# Mutating a helical minibinder against an RND transporter

The target was an RND transporter from Burkholderiales, possibly a single domain of it. Its site consisted mostly of strands and adjoining loops, with methionines, a valine and a tyrosine among charged side chains.

Target sequence: MKHFTTLIATLVTSAAFAQAGPPATEAEVRKVDKDAGKITLKHGEIKNLDMPAMSMVFQVKDKTLLDKVKPGDKVSFTADKIDGAYTVLSIEPAR

Starting binder: SAALLARLSSLIERLRIQIEYAALQIGDFTRGLRTGEIRSRRQILEAIREREETGREIVATIREMRSVAAQL

Computed backbone of the complex, before any changes:
């Protein structure tokens, strides 16, 4: 088995929070649709969803999360598949 | 093998998501042209570039599907 030289851009200290939910992923916001509760993210690899780096649309249950972000922003987010839909659980501006 | 079929199923799901996104991009572009939201040369070229990027992602997924199928 080869070393896992994954292209993990240096993550913030995420090691302590495995119990809290899926790991955070870095992304760039491409589009925000507050009325539909959707956000388009150009994201890095999301291992818990078996997704490579790509752009896709996520649902956002808590629409107030969308008030903090704008197209072009760099963010750190978590997501999971809920009721068949890919859903942002948390999102924060990245430094 | 069961592992290869599971991998193929995962890639098919990824492809579906990518195709849905591509369809949304086309709809947004068409609507933007009709409403005048997309009007300038820069806006048009940017929309095309976004579609090219999505197209490359779709091609990569299809290539991986072919590779997995060849191992069946």
């Amino acid at each position: 088995m080869k070393h896992f030289t994954t292209l993990i851009a240096t993550l913030v200290t995420s090691a302590a929070f495995a119990q809290a939910g899926p790991p955070a992923t870095e992304a760039e916001v491409r589009k925000v649709d507050k009325d539909a509760g959707k956000i388009t993210l150009k994201h890095g690899e999301i291992k818990n969803l078996d997704m490579p780096a790509m752009s896709m649309v996520f649902q956002v249950k808590d629409k107030t999360l969308l008030d903090k972000v704008k197209p072009g922003d760099k963010v750190s987010f978590t997501a999971d598949k809920i009721d068949g839909a890919y859903t942002v659980l948390s999102i924060e501006p990245a430094r | 093998s069961a592992a290869l079929l599971a991998r193929l199923s995962s890639l098919i799901e990824r492809l579906r998501i990518q195709i849905e996104y591509a369809a949304l991009q086309i709809g947004d572009f068409t609507r933007g042209l009709r409403t005048g939201e997309i009007r300038s040369r820069r806006q048009i070229l940017e929309a095309i570039r976004e579609r090219e990027e999505t197209g490359r992602e779709i091609v990569a997924t299809i290539r991986e599907m072919r590779s997995v199928a060849a191992q069946l």

The 72-residue binder met the site mainly through helix 1, with further contacts from helix 2. All structures and effects were computed predictions, and none was confirmed by experiment. Each candidate was made from the working design, the best so far, and compared with it.

## Helix 1 along the target's strands

With Q18Y and Y21Q together, affinity for the target was predicted to decrease. Binder Y18 kept the glutamine's contact with target M54 and added a hydrogen bond to the S55 backbone. Binder Q21 bonded to the backbone of target V57 but gave up the tyrosine's packing against T40, S55 and V57. The binder shifted, and its S10 and E13 lost their polar contacts. Neither mutation could be blamed alone, and the starting design stayed.

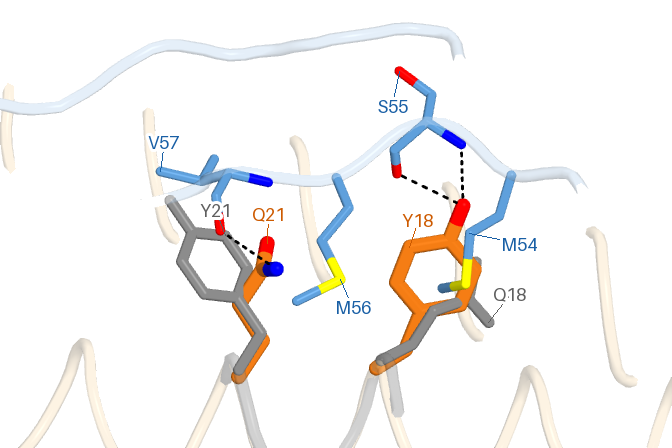
Q18Y and Y21Q near target M54 to V57, with the old binder laid onto the new pose, old side chains gray, new ones orange and target residues blue. In every panel, a dashed line is a polar contact in that particular model; the discussion ignores those that don't recur across predictions.

For predicted binding, I17G was highly beneficial. The isoleucine had rested against target M51, M56 and Y86; the glycine instead made a backbone-to-backbone hydrogen bond with target V57. In the shifted pose, binder S10 left target D50 for K81 and Y86, while binder E13 traded its polar contacts for packing against target G84. Removing the side chain probably let the helix approach the strand more closely. I17G entered the working design.

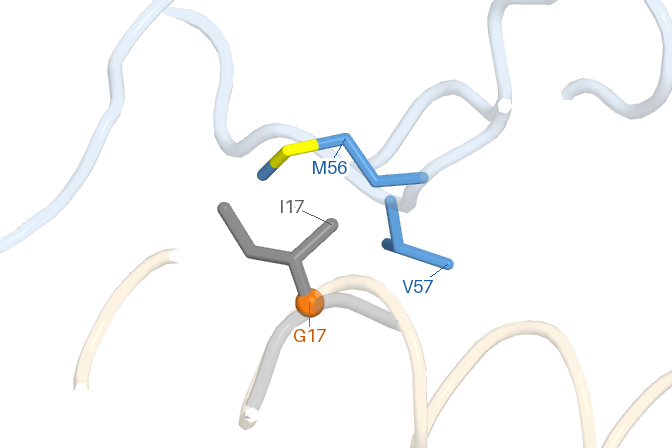
I17G beside target M56 and V57, with the old binder laid onto the new pose.

The computed effect of L24D on binding was negative. The aspartate kept the leucine's contact with target K31 and added a salt bridge to it, but binder E53 lost its bridge to target K42. An exposed charge pair may have gained little, since water competes for both partners. Leucine stayed.

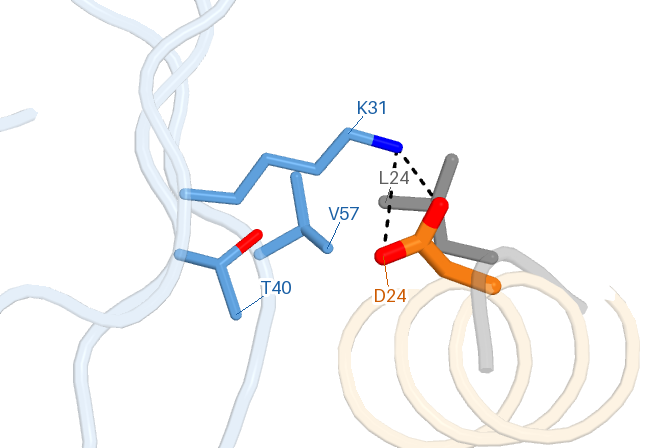
L24D with target K31, T40 and V57.

## The Y86 patch, M54 and helix 2

With E13K, affinity was expected to fall sharply. Binder E13 had lain against target G84, A85 and Y86, and the lysine candidate could not be placed reliably on the target. Repulsion from nearby target K81 was a possible cause, though there were no dependable contacts to support it.

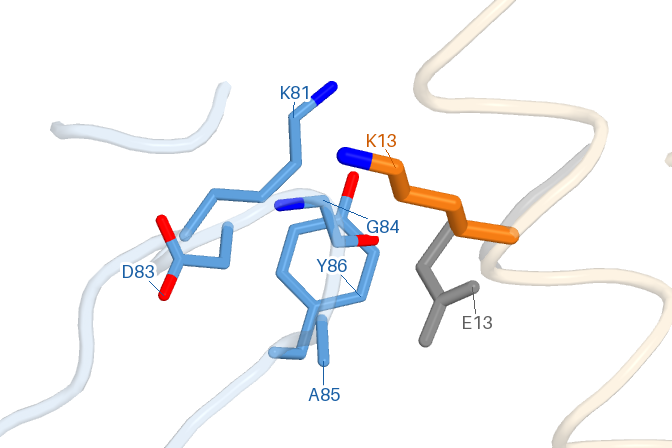
E13K laid onto the earlier pose, near target K81, G84 and Y86.

For modelled binding, E13W was strongly detrimental. Tryptophan touched the same target residues as glutamate, G84, A85 and Y86, while binder R7 lost its salt bridge to target D50. The large ring found no new partner and may have disturbed the seating of the helix. Glutamate was retained.

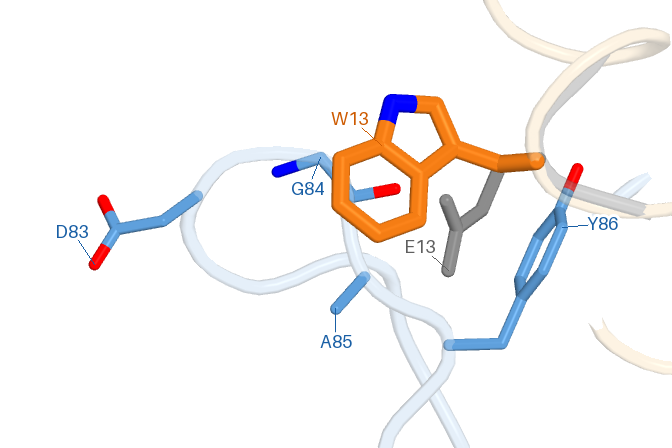
E13W beside target D83 to Y86.

The predicted effect of Q18I with Y21F was strongly negative. Binder I18 still touched target M54, and binder F21 kept target T40 and S55 while adding M56. Binder E13 gained a hydrogen bond to the target's Y86 backbone, but helix 2 lost its links from E53 to target K42 and from E57 to target S55. The more hydrophobic pair seemed to cost neighboring polar contacts, and both mutations were dropped.

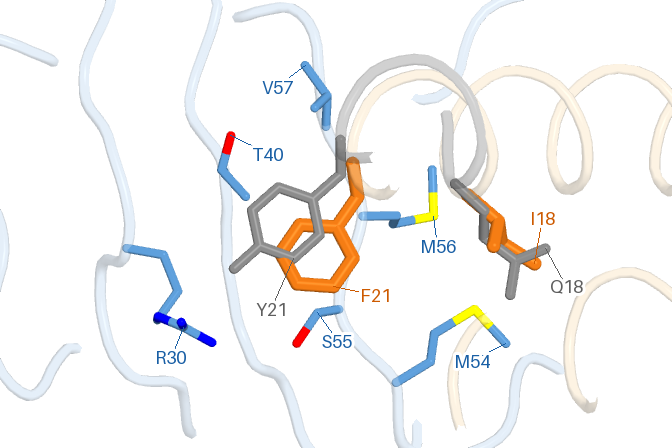
Q18I and Y21F among target T40, M54, S55 and M56.

With E53P, a large drop in affinity was predicted. The salt bridge from this helix 2 position to target K42 vanished, proline made no lasting contact, and binder D28 also lost target K31. Proline lacks the amide hydrogen that helical bonding uses, so the damage may have reached beyond the missing charge.

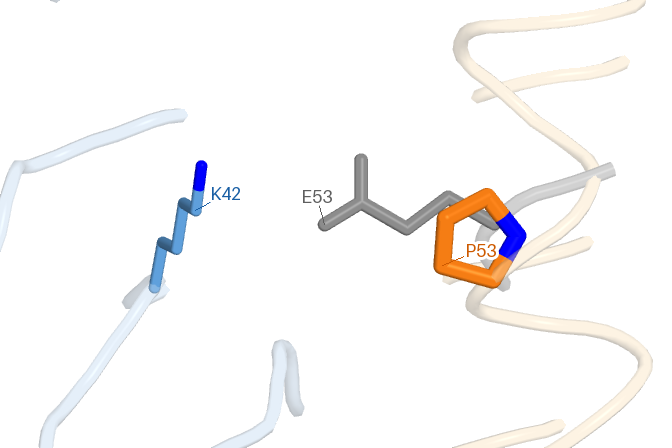
E53P opposite target K42.

For predicted binding, E13A together with R14M was beneficial. Binder A13 kept only target Y86 from the glutamate's contacts. Binder R14 had bonded to the target's D50 backbone and touched M51 and M54, whereas the new methionine lay against target M51 and Y86. Binder R7 gained packing against target D50, and binder S10 lost its bond to target Y86. A small residue beside a flexible nonpolar one plausibly suited this hydrophobic patch, though their contributions were not separated. Both joined I17G in the working design.

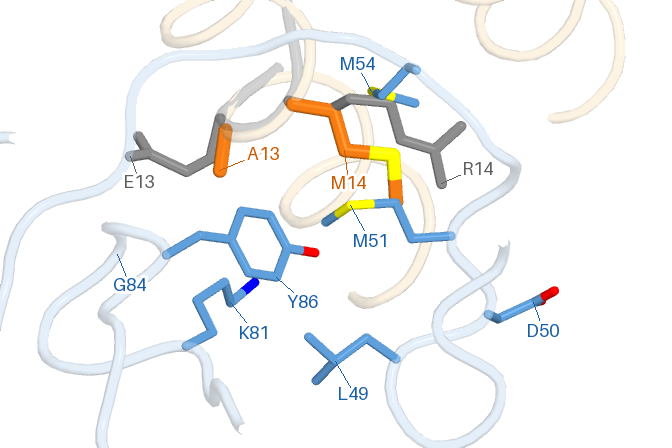
E13A and R14M near target D50, M51, M54 and Y86.

The modelled effect of S10M was negative. Serine had hydrogen-bonded to target K81; methionine instead reached target L49 and made a backbone hydrogen bond with Y86, while binder S9 picked up target K81. These gains apparently did not replace a small polar side chain, and serine stayed.

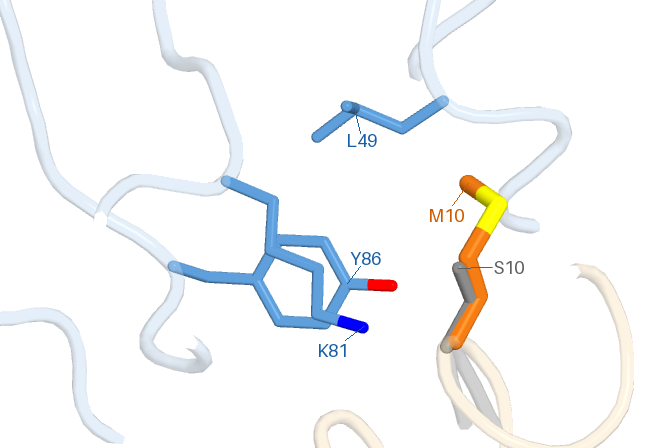
S10M with target L49, K81 and Y86.

With S10I, affinity was expected to decrease steeply. No trustworthy pose emerged. Isoleucine has no hydroxyl to offer target K81, and its branching close to the backbone may have crowded a spot where the more flexible methionine could still fit.

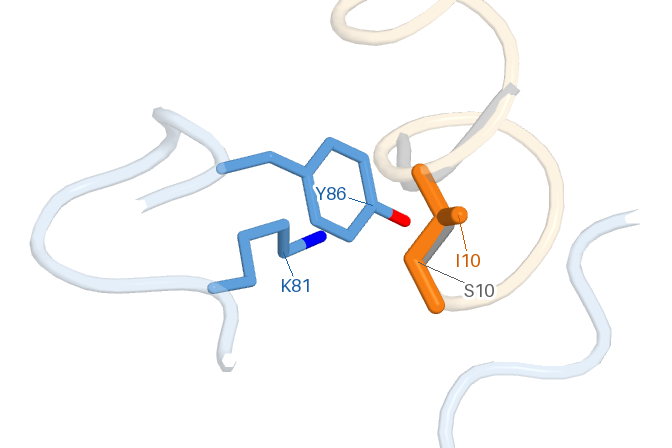
S10I laid onto the earlier pose, beside target K81 and Y86.

For computed binding, E57H was detrimental. Histidine preserved this helix 2 position's contact with target M54 but lost the hydrogen bond to the S55 backbone, and binder E53 parted from target K42. Glutamate probably offered better reach and geometry for that backbone bond, and it was kept.

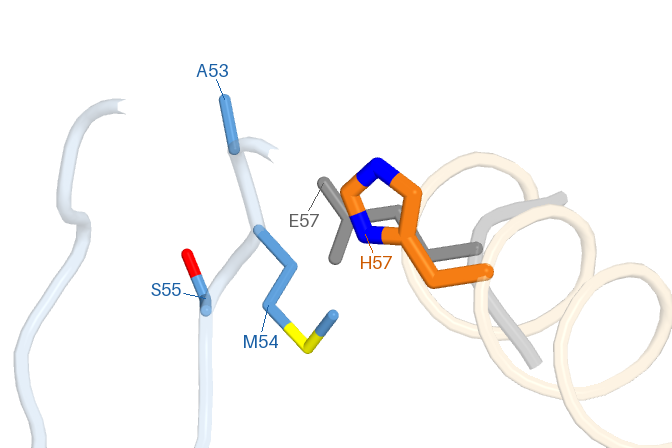
E57H near target A53, M54 and S55.

## Helix 1 between target D50 and K31

The predicted effect of R7L with A13L was strongly negative. Binder R7 had held target D50 through a salt bridge, a backbone hydrogen bond and packing, and binder A13 had touched target Y86. The double leucine candidate had no reliable placement. Lost charge, added bulk at position 13, or both could have been responsible.

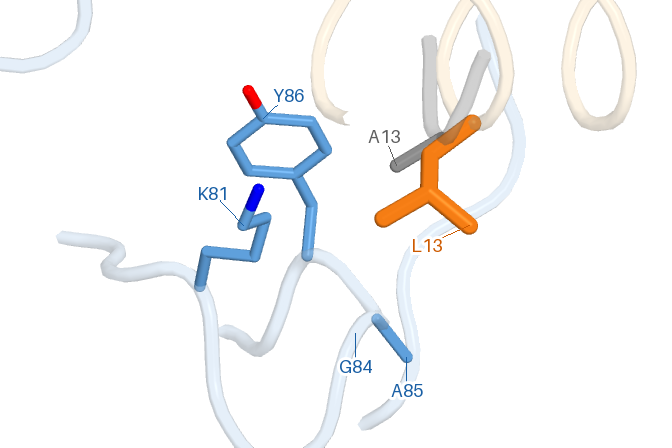
A13L laid onto the earlier pose, near target K81, G84 and Y86.

With G17S, affinity was predicted to decrease. Serine kept the backbone bond to target V57, added another hydrogen bond there and touched M56. Binder S10 and M14 also gained contacts, with target Y86 and M54 respectively. The contacts did not explain the decline, although it fitted a preference for having no side chain here. Glycine stayed.

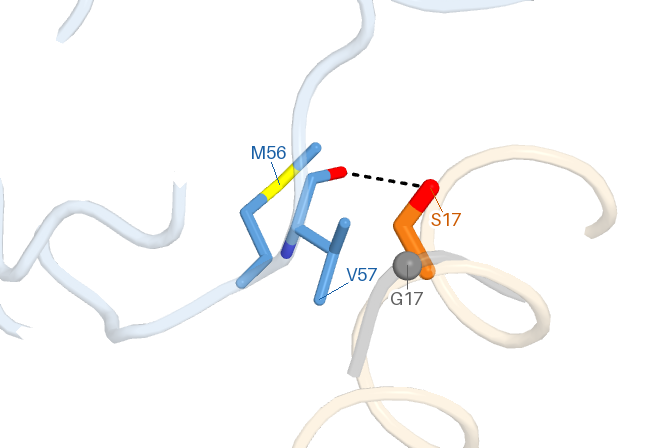
G17S against target M56 and V57.

For modelled binding, E20N was highly detrimental. Glutamate had lain against target K38 and V57 and formed a salt bridge with the lysine; the shorter, neutral asparagine kept only V57. New contacts from binder S10 to target Y86 and binder M14 to target M54 did not compensate, suggesting that charge and reach toward K38 mattered.

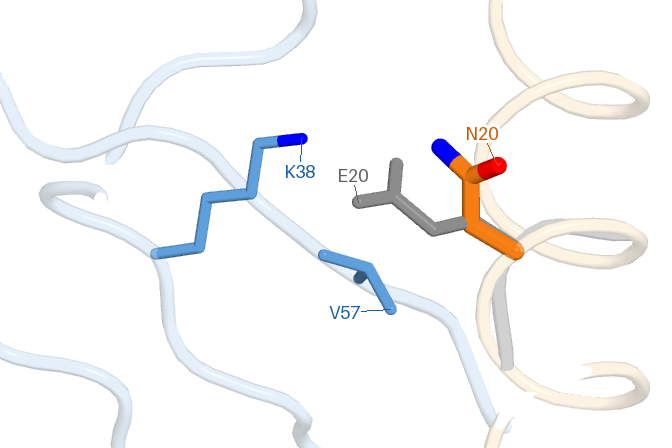
E20N with target K38 and V57.

The computed effect of M14S with E50W was strongly negative. Binder M14 had covered target M51 and Y86, while E50, on binder helix 2, had no consistent target partner. The candidate gave no dependable pose. Losing the methionine's packing was a plausible cause, but harm from the tryptophan could not be excluded.

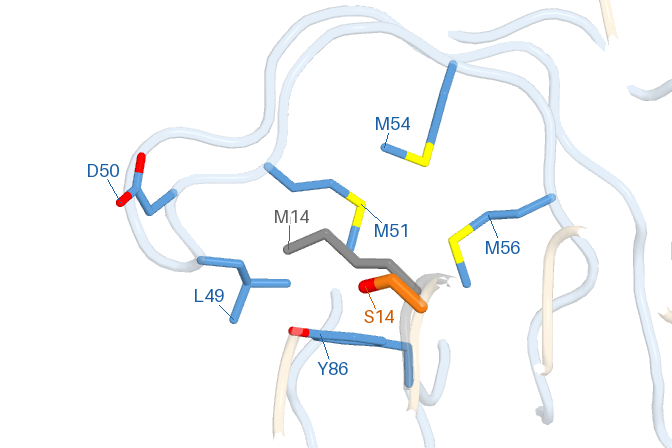
M14S laid onto the earlier pose, near target M51, M54 and Y86.

With S9D and L24D together, affinity was expected to stay about the same. Binder S9 had only grazed target K81, and aspartate formed a salt bridge with it. Binder D24 replaced the leucine's packing with a bridge to target K31, as binder D28 lost its own. The neighboring aspartates may have competed for that lysine, with S9D perhaps offsetting the cost. Neither mutation was carried forward.

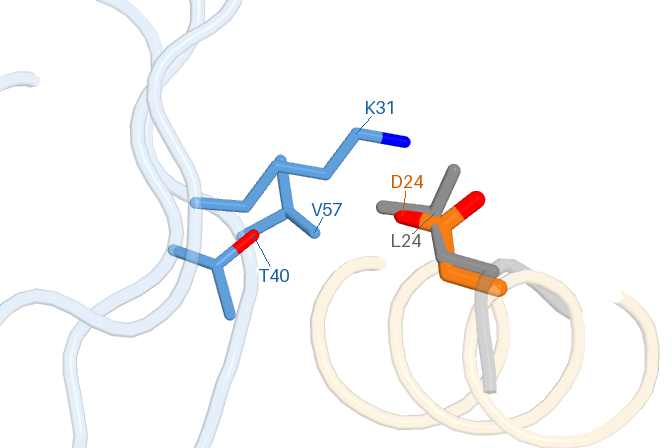
L24D beside target K31, T40 and V57.

For predicted binding, D28Y was detrimental. The aspartate's salt bridge to target K31 gave way to a glancing contact from tyrosine. The ring found nothing else to rest against, so this position appeared better served by a negative charge.

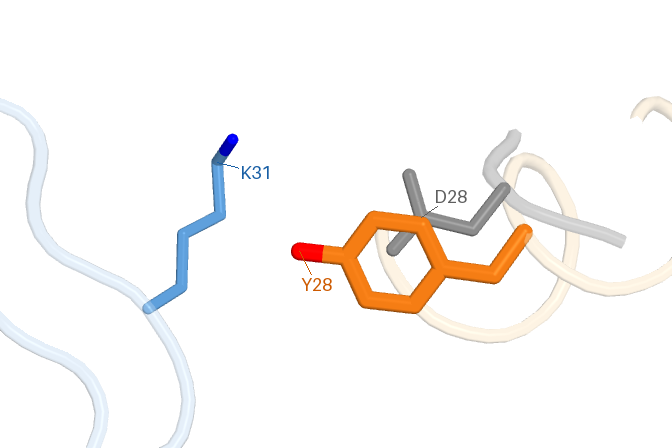
D28Y opposite target K31.

The modelled effect of G17M with D28W was strongly negative. The working design had used these positions for the backbone bond to target V57 and the bridge to target K31, and the candidate could not be positioned with confidence. Bulk at 17 and an aromatic ring at 28 had each looked unfavorable before, so both may have contributed.

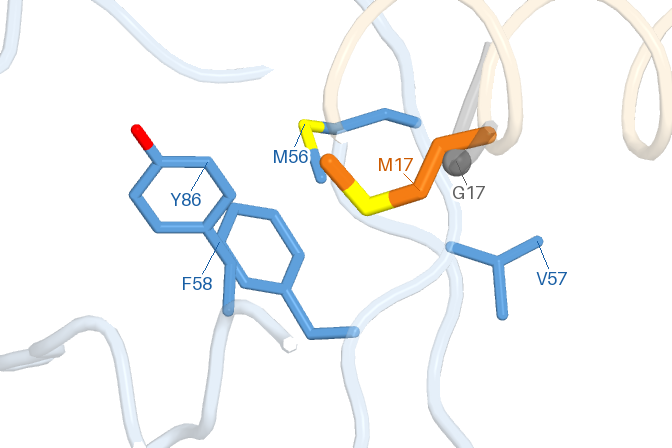
G17M laid onto the earlier pose, near target M56, V57, F58 and Y86.

## The whole interface

The best design carried E13A, R14M and I17G. It was predicted to bind far better than the start, with a confidently modelled interface.

Final binder: SAALLARLSSLIAMLRGQIEYAALQIGDFTRGLRTGEIRSRRQILEAIREREETGREIVATIREMRSVAAQL

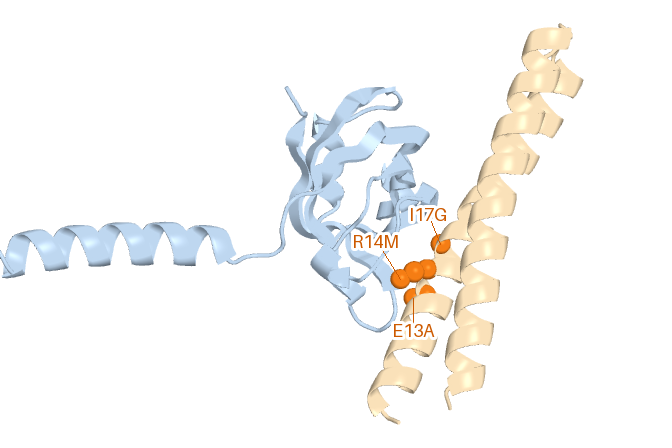
The final complex, with the target pale blue, the binder pale orange and side chains that differ from the start as orange spheres.

The predictions favored glycine at binder position 17, with its backbone bonded to target V57. Nearby, they favored alanine at 13 paired with methionine at 14 over the target's M51 and Y86 patch, and a small polar serine at 10 facing target K81. Binder Q18, Y21 and L24 supplied packing against target M54, T40 and S55, and K31, respectively.

Around that center, the favored design matched the target's charges: binder R7 with target D50, and binder E20, D28 and E53 with target K38, K31 and K42. Binder E57 added a bond to the target's S55 backbone. The predictions argued against bulk at 10 or 17, lysine or tryptophan at 13, proline at 53, a jointly more hydrophobic 18 and 21, and removal of the acidic partners of those lysines. Extra contacts alone did not reliably improve predicted binding; a close backbone fit with the surrounding polar links intact appeared to matter more.